Side-chain preferences of a nanobody designed against a YodL-like protein

A binding site that mixes hydrocarbon with charge poses a problem of balance: a binder has to cover the nonpolar patches without stripping water from polar groups that it cannot pair. The site on the YodL-like protein of Bacillus coahuilensis was of this kind, with hydrophobic side chains on a helix and neighboring strands lying among carboxylates, basic groups and exposed backbone. All structures and changes in binding described here were predictions of a computational model, not experimental observations.

Target sequence, possibly one domain of the protein: MWEKVAQKTFFEYELTLYQTEQFGDKKGYQLVHRDTILGSTHDFALEVLYKMLNVQDSIPADYKGRYVSTGDIVQIDEGRKGSTFYRLEVGGWNRINRIHLR

Starting nanobody sequence: EVQLAESGGGLVEPGGSLRLSCAASGRIFNIIQTGWGRQAPGKQRELVATIFGRDLTVYVDSVKGRFTISRDNAKNTVYLQMNSLKPEDTAVYYCNALEEVGPGKSEASWGQGTQVTVSS

A model of the two together, with the target as the first chain:
């Protein structure tokens, strides 16, 4: 009982990062990274991803994107709960409608 | 398999400090993220601190500045230093680890928990 509950009370989030070809573009988003991150909230997981891809020594060797910056979009997939989309803006990550991933 | 054993919990007065330890054993080679979660009575379990990469850390806001996660790779041990404890910190604290077990595949492991009680 406890082992099943313990495994389901911490969230494994699938995060997909999208970037445009150039900083400032408003469309042309492409997948540049996907990762699984443990967290209890979306904000926690987004901060882990941000630090992972903004500190040189932590960036995966096969990562081809820019440092994560304003305008970048993250999709958080929670399986049956569906997906939530966030765009990095001044002041932090803001929830957005999927239609902005163009 | 990864096995996690917590220790260091106990009863402490508000404003006090505790240090939790989590010893990892078994198949620990591919651990990519470790951390601490907690579950207070009547609340959902939450991750409060994690450490990954070259000692990068993330904390929830409610513990920032009071809790510090660290690790000793030579001992395969993760610590949670908890200072300025408040009654709201009362919970069972669980160690956790995320292991990469194949291409694009990860598995989480959890300890059995250690009780922390902050009471005046």
């Amino acid at each position: 009982m406890w082992e099943k509950v313990a495994q389901k009370t911490f969230f494994e989030y699938e995060l997909t990062l999208y970037q445009t070809e150039q900083f400032g573009d408003k469309k042309g988003y492409q997948l540049v990274h996907r990762d699984t991150i443990l967290g209890s909230t979306h904000d926690f997981a987004l901060e882990v991803l941000y630090k992972m891809l903004n500190v040189q020594d932590s960036i995966p060797a096969d990562y081809k994107g820019r440092y994560v910056s304003t305008g970048d979009i993250v999709q958080i997939d929670e399986g049956r709960k569906g997906s939530t989309f966030y765009r990095l803006e001044v002041g932090g990550w803001n929830r957005i409608n999927r239609i902005h991933l163009r | 398999e990864v096995q996690l054993a917590e220790s260091g919990g106990g009863l402490v007065e508000p404003g006090g400090s505790l240090r939790l330890s989590c010893a990892a054993s078994g198949r620990i080679f591919n651990i990519i993220q470790t951390g601490w979660g907690r579950q207070a009575p009547g609340k959902q379990r939450e991750l409060v601190a994690t450490i990954f990469g070259r000692d990068l850390t993330v904390y929830v806001d409610s513990v920032k500045g009071r809790f510090t996660i660290s690790r000793d790779n030579a001992k395969n041990t993760v610590y949670l230093q908890m200072n300025s404890l408040k009654p709201e910190d009362t919970a069972v604290y669980y160690c956790n680890a995320l292991e990469e077990v194949g291409p694009g595949k990860s598995e989480a492991s959890w300890g059995q928990g250690t009780q922390v009680t902050v009471s005046s």

Residues were numbered sequentially along each chain, not by an antibody convention. In the starting model, the binder's CDR2 loop lay along the target's helical stretch from F44 to D57, CDR1 and CDR3 met the strands at L38 and E12, and framework residues covered target F10 and part of F44. Each variant was made from the best design so far, called the parent, and compared with it.

L98N, in the binder's CDR3, was predicted to be neutral, and the parent was retained. Leucine had rested against target L38, and asparagine did the same. A polar side chain of similar size served about as well, which suggested that this contact depended little on hydrophobicity.

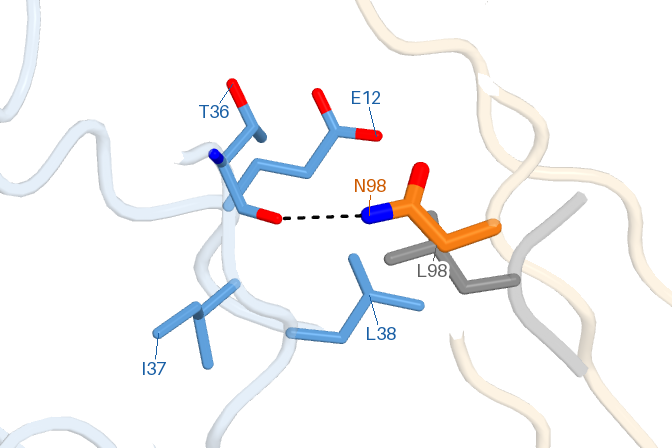
Binder substitution L98N, with the old side chain in gray, the new one in orange, and target E12, T36, I37 and L38 in blue. Dashes in these pictures mark polar contacts in a single prediction; the text counts only contacts that most of the models share.

V58I, in CDR2, came out far behind in the prediction. Valine had sat against F44, E47 and V48 on the target helix, whereas the variant could not be placed on the target with confidence. Isoleucine is larger by only a methylene group, so the likely reading was a close fit with little room to spare.

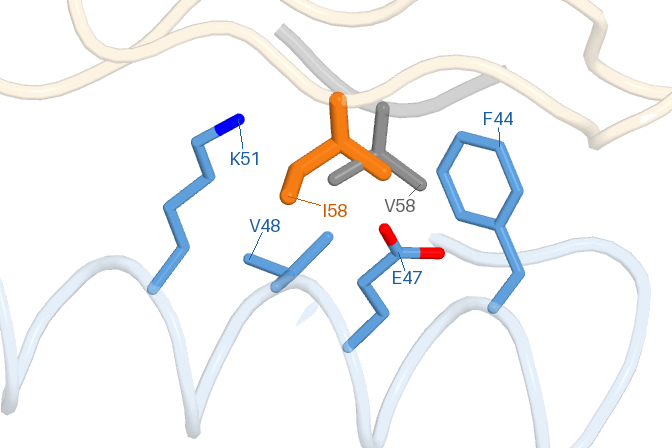
Binder substitution V58I beside target F44, E47, V48 and K51.

Q33D, in CDR1, was predicted to weaken binding greatly. Glutamine had lain against target L38 and hydrogen-bonded to its backbone, and no reliable arrangement emerged with aspartate. The shorter side chain may have failed to reach the backbone, while bringing a charge that is costly to bury beside a leucine.

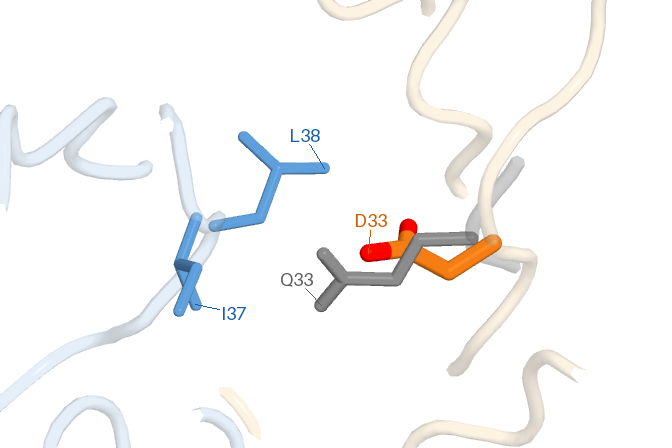
Binder substitution Q33D, laid onto the parent's pose, with target I37 and L38.

With Q33W, predicted binding was also much weaker, and the geometry of the complex was uncertain. Tryptophan offers ample nonpolar surface, but its rigid ring probably could not reproduce glutamine's hydrogen bond to the backbone of target L38. Q33 stayed in the parent.

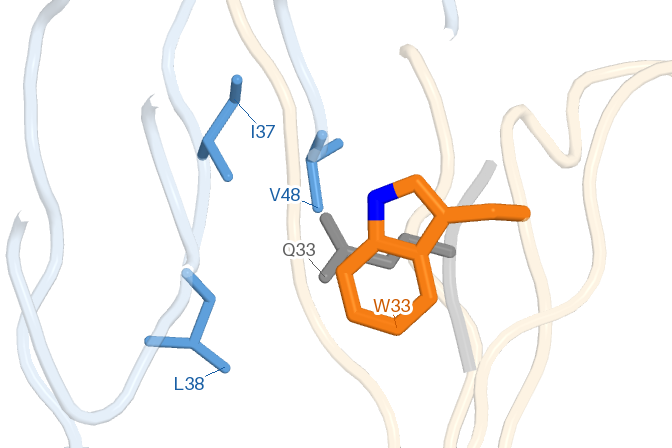
Binder substitution Q33W near target I37, L38 and V48.

F52H, in CDR2, came out ahead in the prediction and became the new parent. Phenylalanine had contacted target V48, K51 and M52. Histidine kept V48, reached I37 and D35 on the adjacent strand, and formed a hydrogen bond to D35. A ring with polar nitrogens plausibly suited this border between hydrocarbon and carboxylate. Other contacts moved too: binder R54 gained a hydrogen bond to the backbone of target D57, while binder L47 lost its contacts with target L38, G39 and S40.

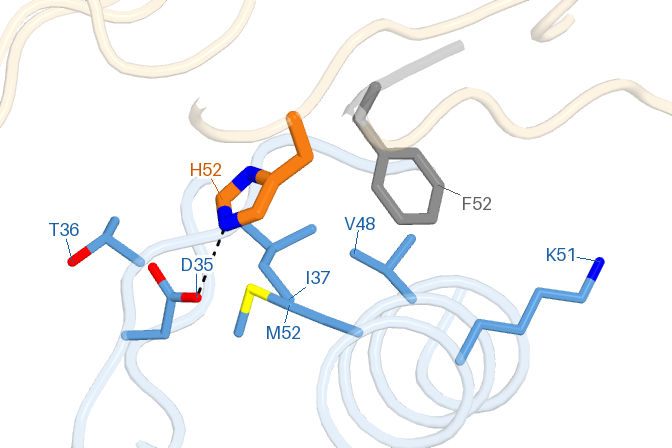
Binder substitution F52H among target D35, I37, V48, K51 and M52.

The combination of D55E and V58F in CDR2 with L98R in CDR3 was predicted to be strongly deleterious. In the parent, D55 had only grazed target D57 and S58, V58 had met target F44 and V48, and L98 had lain against target E12, T36 and I37. The variant gave no dependable structure. Crowding at position 58 would have agreed with the V58I result, but the loss could not be assigned to any one substitution.

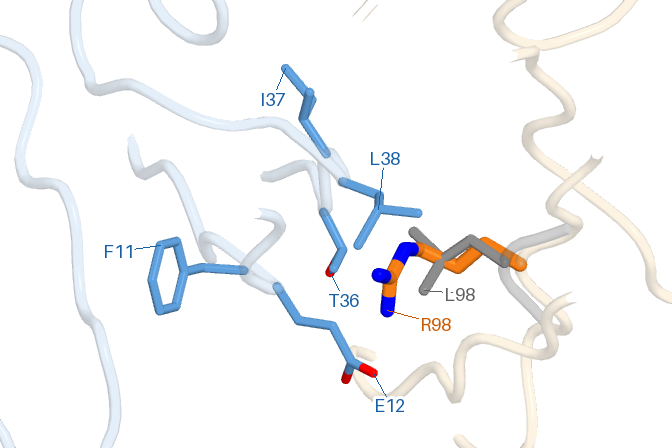
Binder substitution L98R, laid onto the parent's pose, with target F11, E12, T36, I37 and L38.

I32Q, in CDR1, left computed binding about level and was not kept. Both side chains made only glancing contact with target T36, so the position seemed too peripheral for its polarity to matter much. Nearby, binder S106 exchanged a hydrogen bond to target E12 for contact with T36.

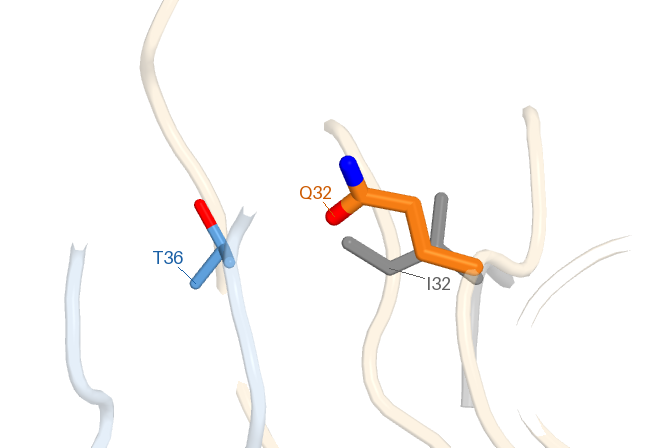
Binder substitution I32Q next to target T36.

L56W, in CDR2, sent computed binding sharply down. Leucine had fitted against target V48, K51 and M52, and with tryptophan the model found no convincing placement for the binder. The indole ring was presumably too bulky for this face of the helix.

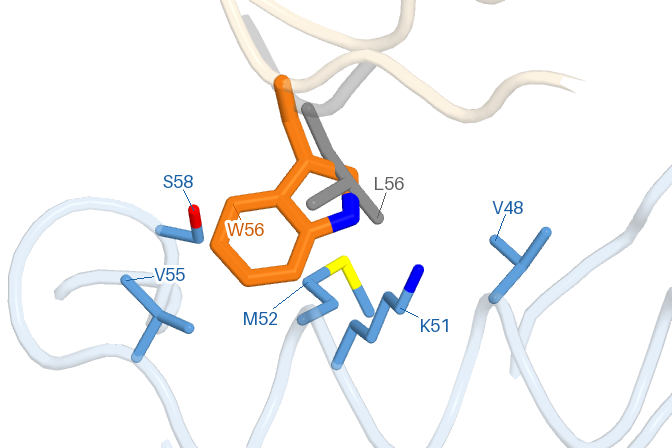
Binder substitution L56W, laid onto the parent's pose, with target V48, K51, M52, V55 and S58.

L56T was predicted to strengthen binding greatly and was carried forward. Threonine gave up target V48 but kept K51 and M52, and its neighbors gained contacts. Binder H52 reached target M52, binder D55 hydrogen-bonded to target S58, and the backbone of binder T57 hydrogen-bonded to target K51. A close approach of like charges, binder K64 and target K51, also disappeared. The smaller side chain apparently let the whole loop settle more favorably against the helix.

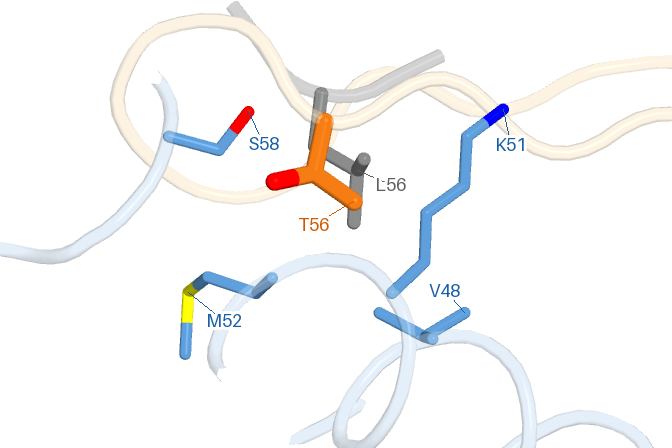
Binder substitution L56T facing target V48, K51, M52 and S58.

T57G, at the next position in CDR2, fell far behind the new parent in the prediction. The backbone hydrogen bond to target K51 survived, but the binder shifted on the target, and its T56 lost contact with K51 and M52. Glycine allows a backbone many more conformations, and that freedom may have disturbed the loop shape that held T56 in place.

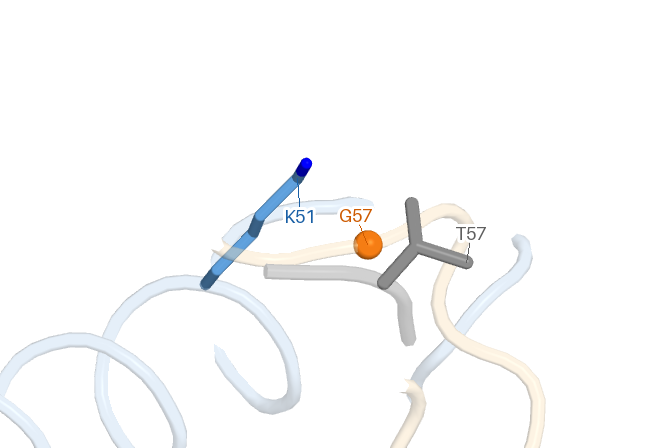
Binder substitution T57G beside target K51.

D55E, this time alone, was predicted to be neutral and was not adopted. Aspartate had hydrogen-bonded to target S58. Glutamate instead lay against D57 and S58, bringing its negative charge close to that of D57. The added packing may have roughly offset the repulsion and the lost hydrogen bond.

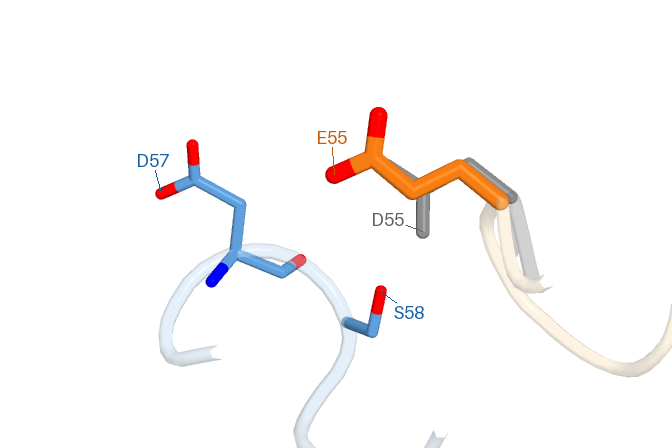
Binder substitution D55E with target D57 and S58.

T56I made predicted binding much weaker. Isoleucine kept target K51 and M52 and touched V48, as leucine had done, while binder H52 lost its contact with M52. Threonine and isoleucine both branch at the beta carbon, so branching alone did not account for the preference. Threonine's smaller size, and perhaps its polarity, seemed the better explanation.

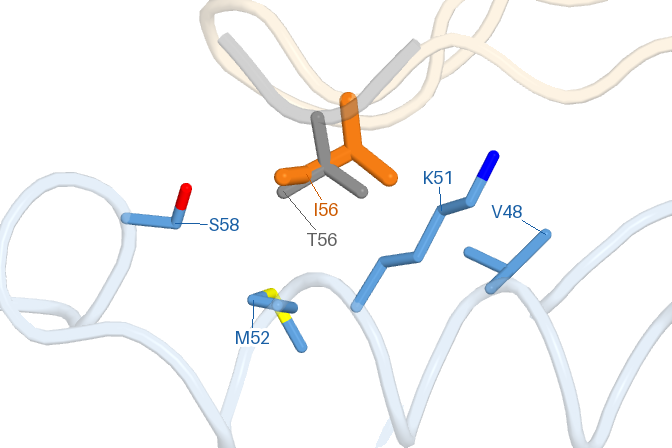
Binder substitution T56I facing target V48, K51, M52 and S58.

A variant combining H52W and V58F in CDR2 with S106Y in CDR3 came out far behind in the prediction, with no trustworthy model of the complex. In the parent, H52 had hydrogen-bonded to target D35, V58 had fitted against the helix, and S106 had hydrogen-bonded to target E12. A larger aromatic side chain could have disrupted any of these, and the separate effects remained unknown.

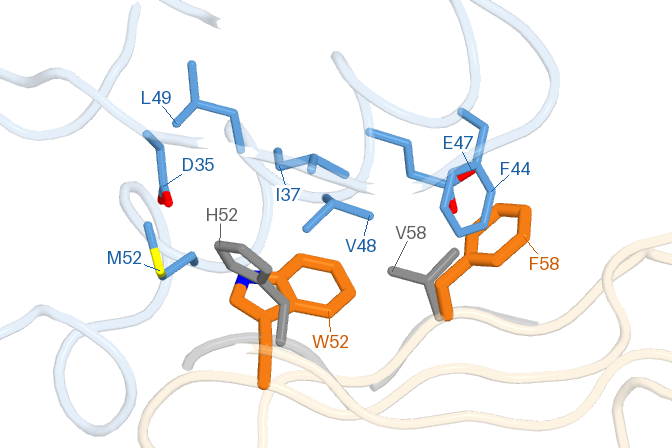
Binder substitutions H52W and V58F, laid onto the parent's pose, with target D35, I37, F44, E47, V48 and M52.

T57E made little difference to computed binding, and threonine was retained. The hydrogen bond to target K51 came from the binder's backbone and persisted, and glutamate formed no salt bridge with that lysine. Together with T57G, this suggested that having a side chain at position 57 mattered more than which one it was.

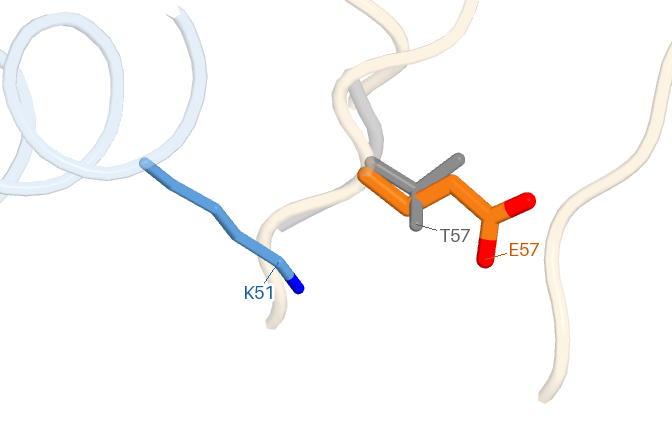
Binder substitution T57E beside target K51.

D55N was predicted to be beneficial and entered the parent. Asparagine preserved the hydrogen bond to target S58 and also packed against that residue. The amide has nearly the shape of aspartate without its charge, which probably made it a better neighbor for the acidic target D57.

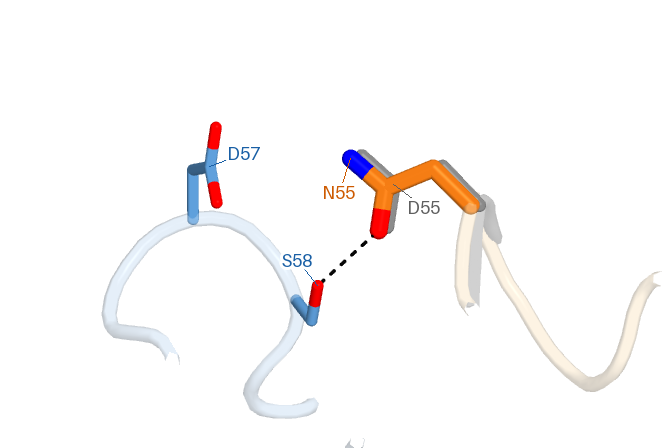
Binder substitution D55N with target D57 and S58.

With R54K in CDR2 and G104R and S106T in CDR3, computed binding went up, and all three were carried forward. K54 maintained the hydrogen bond to the backbone of target D57 and added contact with S58. Where glycine had hardly reached target E14, R104 formed a salt bridge with it, although it also lay against the like-charged target R34. T106 kept the hydrogen bond to target E12 and added contact with T36. Elsewhere, binder R45 lost a backbone hydrogen bond to target T9, and binder N96 lost contact with target L38. Each substitution offered a plausible gain, but none was tested alone.

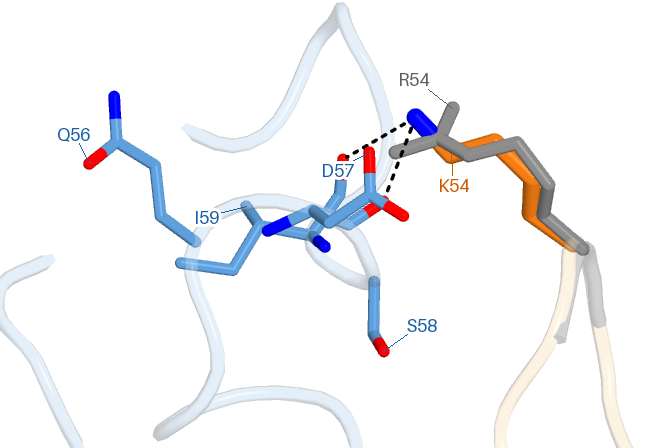
Binder substitution R54K near target Q56, D57, S58 and I59.

N55G was predicted to weaken binding, so asparagine stayed. Glycine made no consistent contact with the target, and both the hydrogen bond and the packing that N55 had supplied at S58 were gone. Binder K54 also lost contact with that serine. A new hydrogen bond from binder T56 to target S58 apparently did not make up the difference.

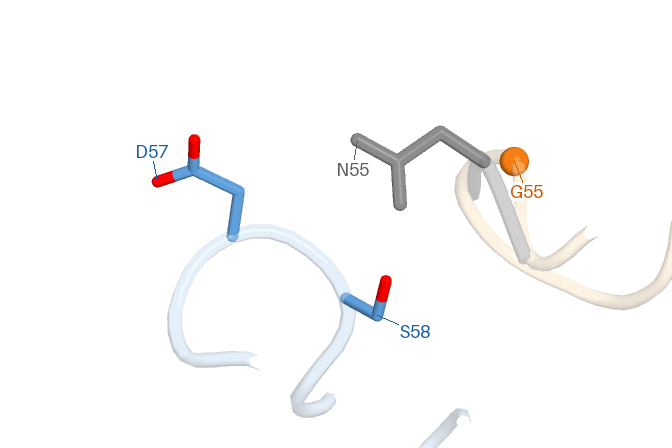
Binder substitution N55G with target D57 and S58.

T56G was strongly deleterious in the prediction. Glycine only brushed target K51 and M52, and the backbone hydrogen bond from binder T57 to K51 was lost. Binder N55 now bonded to target S58 through its backbone instead of its side chain. Since leucine, isoleucine and tryptophan had also fared worse than threonine, position 56 appeared to need enough side chain to rest on the helix, but not so much that it displaced its neighbors.

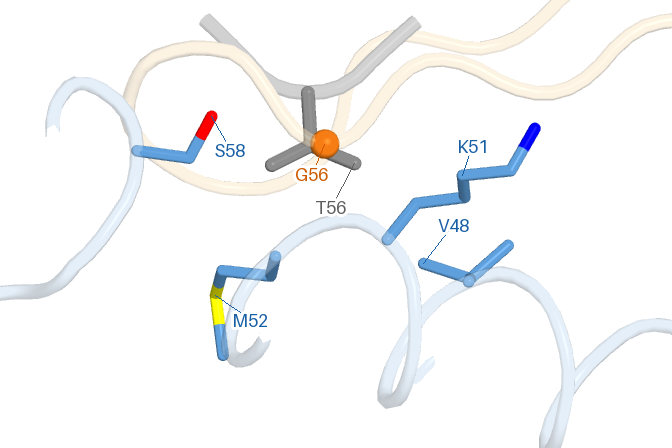
Binder substitution T56G facing target V48, K51, M52 and S58.

T50I, in CDR2, came out about even with the parent in the prediction and was not kept. Isoleucine retained threonine's contact with target F44 and added V48, while binder K54 lost contact with target S58. The extra hydrophobic contact brought no clear gain, and the contacts did not settle why.

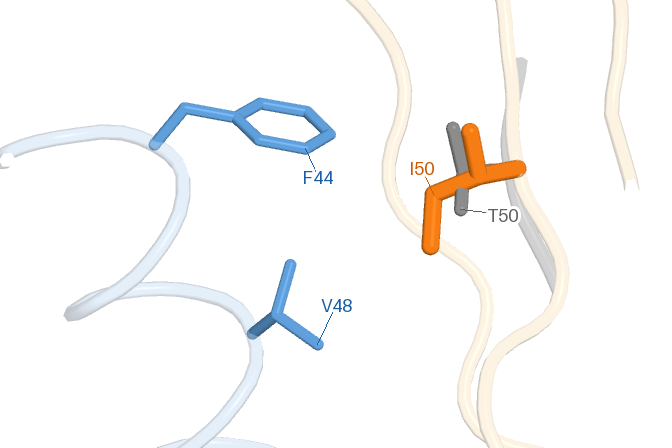
Binder substitution T50I beside target F44 and V48.

The best design overall carried F52H, R54K, D55N, L56T, G104R and S106T. Its predicted binding was much stronger than that of the starting nanobody, and its interface was modelled with confidence.

Final nanobody sequence: EVQLAESGGGLVEPGGSLRLSCAASGRIFNIIQTGWGRQAPGKQRELVATIHGKNTTVYVDSVKGRFTISRDNAKNTVYLQMNSLKPEDTAVYYCNALEEVGPRKTEASWGQGTQVTVSS

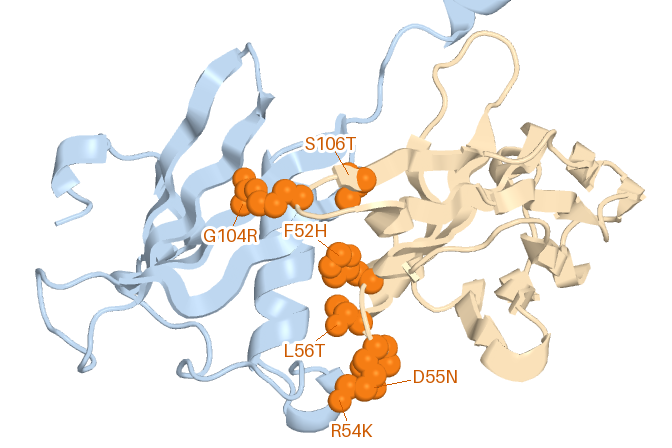
The whole final complex, with the target in pale blue, the binder in pale orange, and side chains that differ from the start as orange spheres.

Taken together, the predictions favored a binder whose CDR2 fitted closely against the target's helical stretch with modestly sized, mostly polar side chains. They preferred histidine at binder position 52, where it paired with target D35 while covering I37 and V48, and threonine at 56, against target K51 and M52. At 55 they preferred a neutral amide that could hydrogen-bond to target S58, and at 58 valine, against target F44, E47 and V48. Outside CDR2, they favored glutamine at 33 for the backbone of target L38. Binder K54, R104 and T106, facing target D57, E14 and E12 respectively, were favored as a set. Framework R45, L47 and W110 covered target F10 in the final model but were never varied.

Binder positions 32, 50, 57 and 98 each tolerated a side chain of different character without predicted gain. The changes to avoid, by these predictions, were glycine at 55, 56 or 57, aspartate or tryptophan at 33, and added hydrophobic bulk beyond threonine at 56 or valine at 58.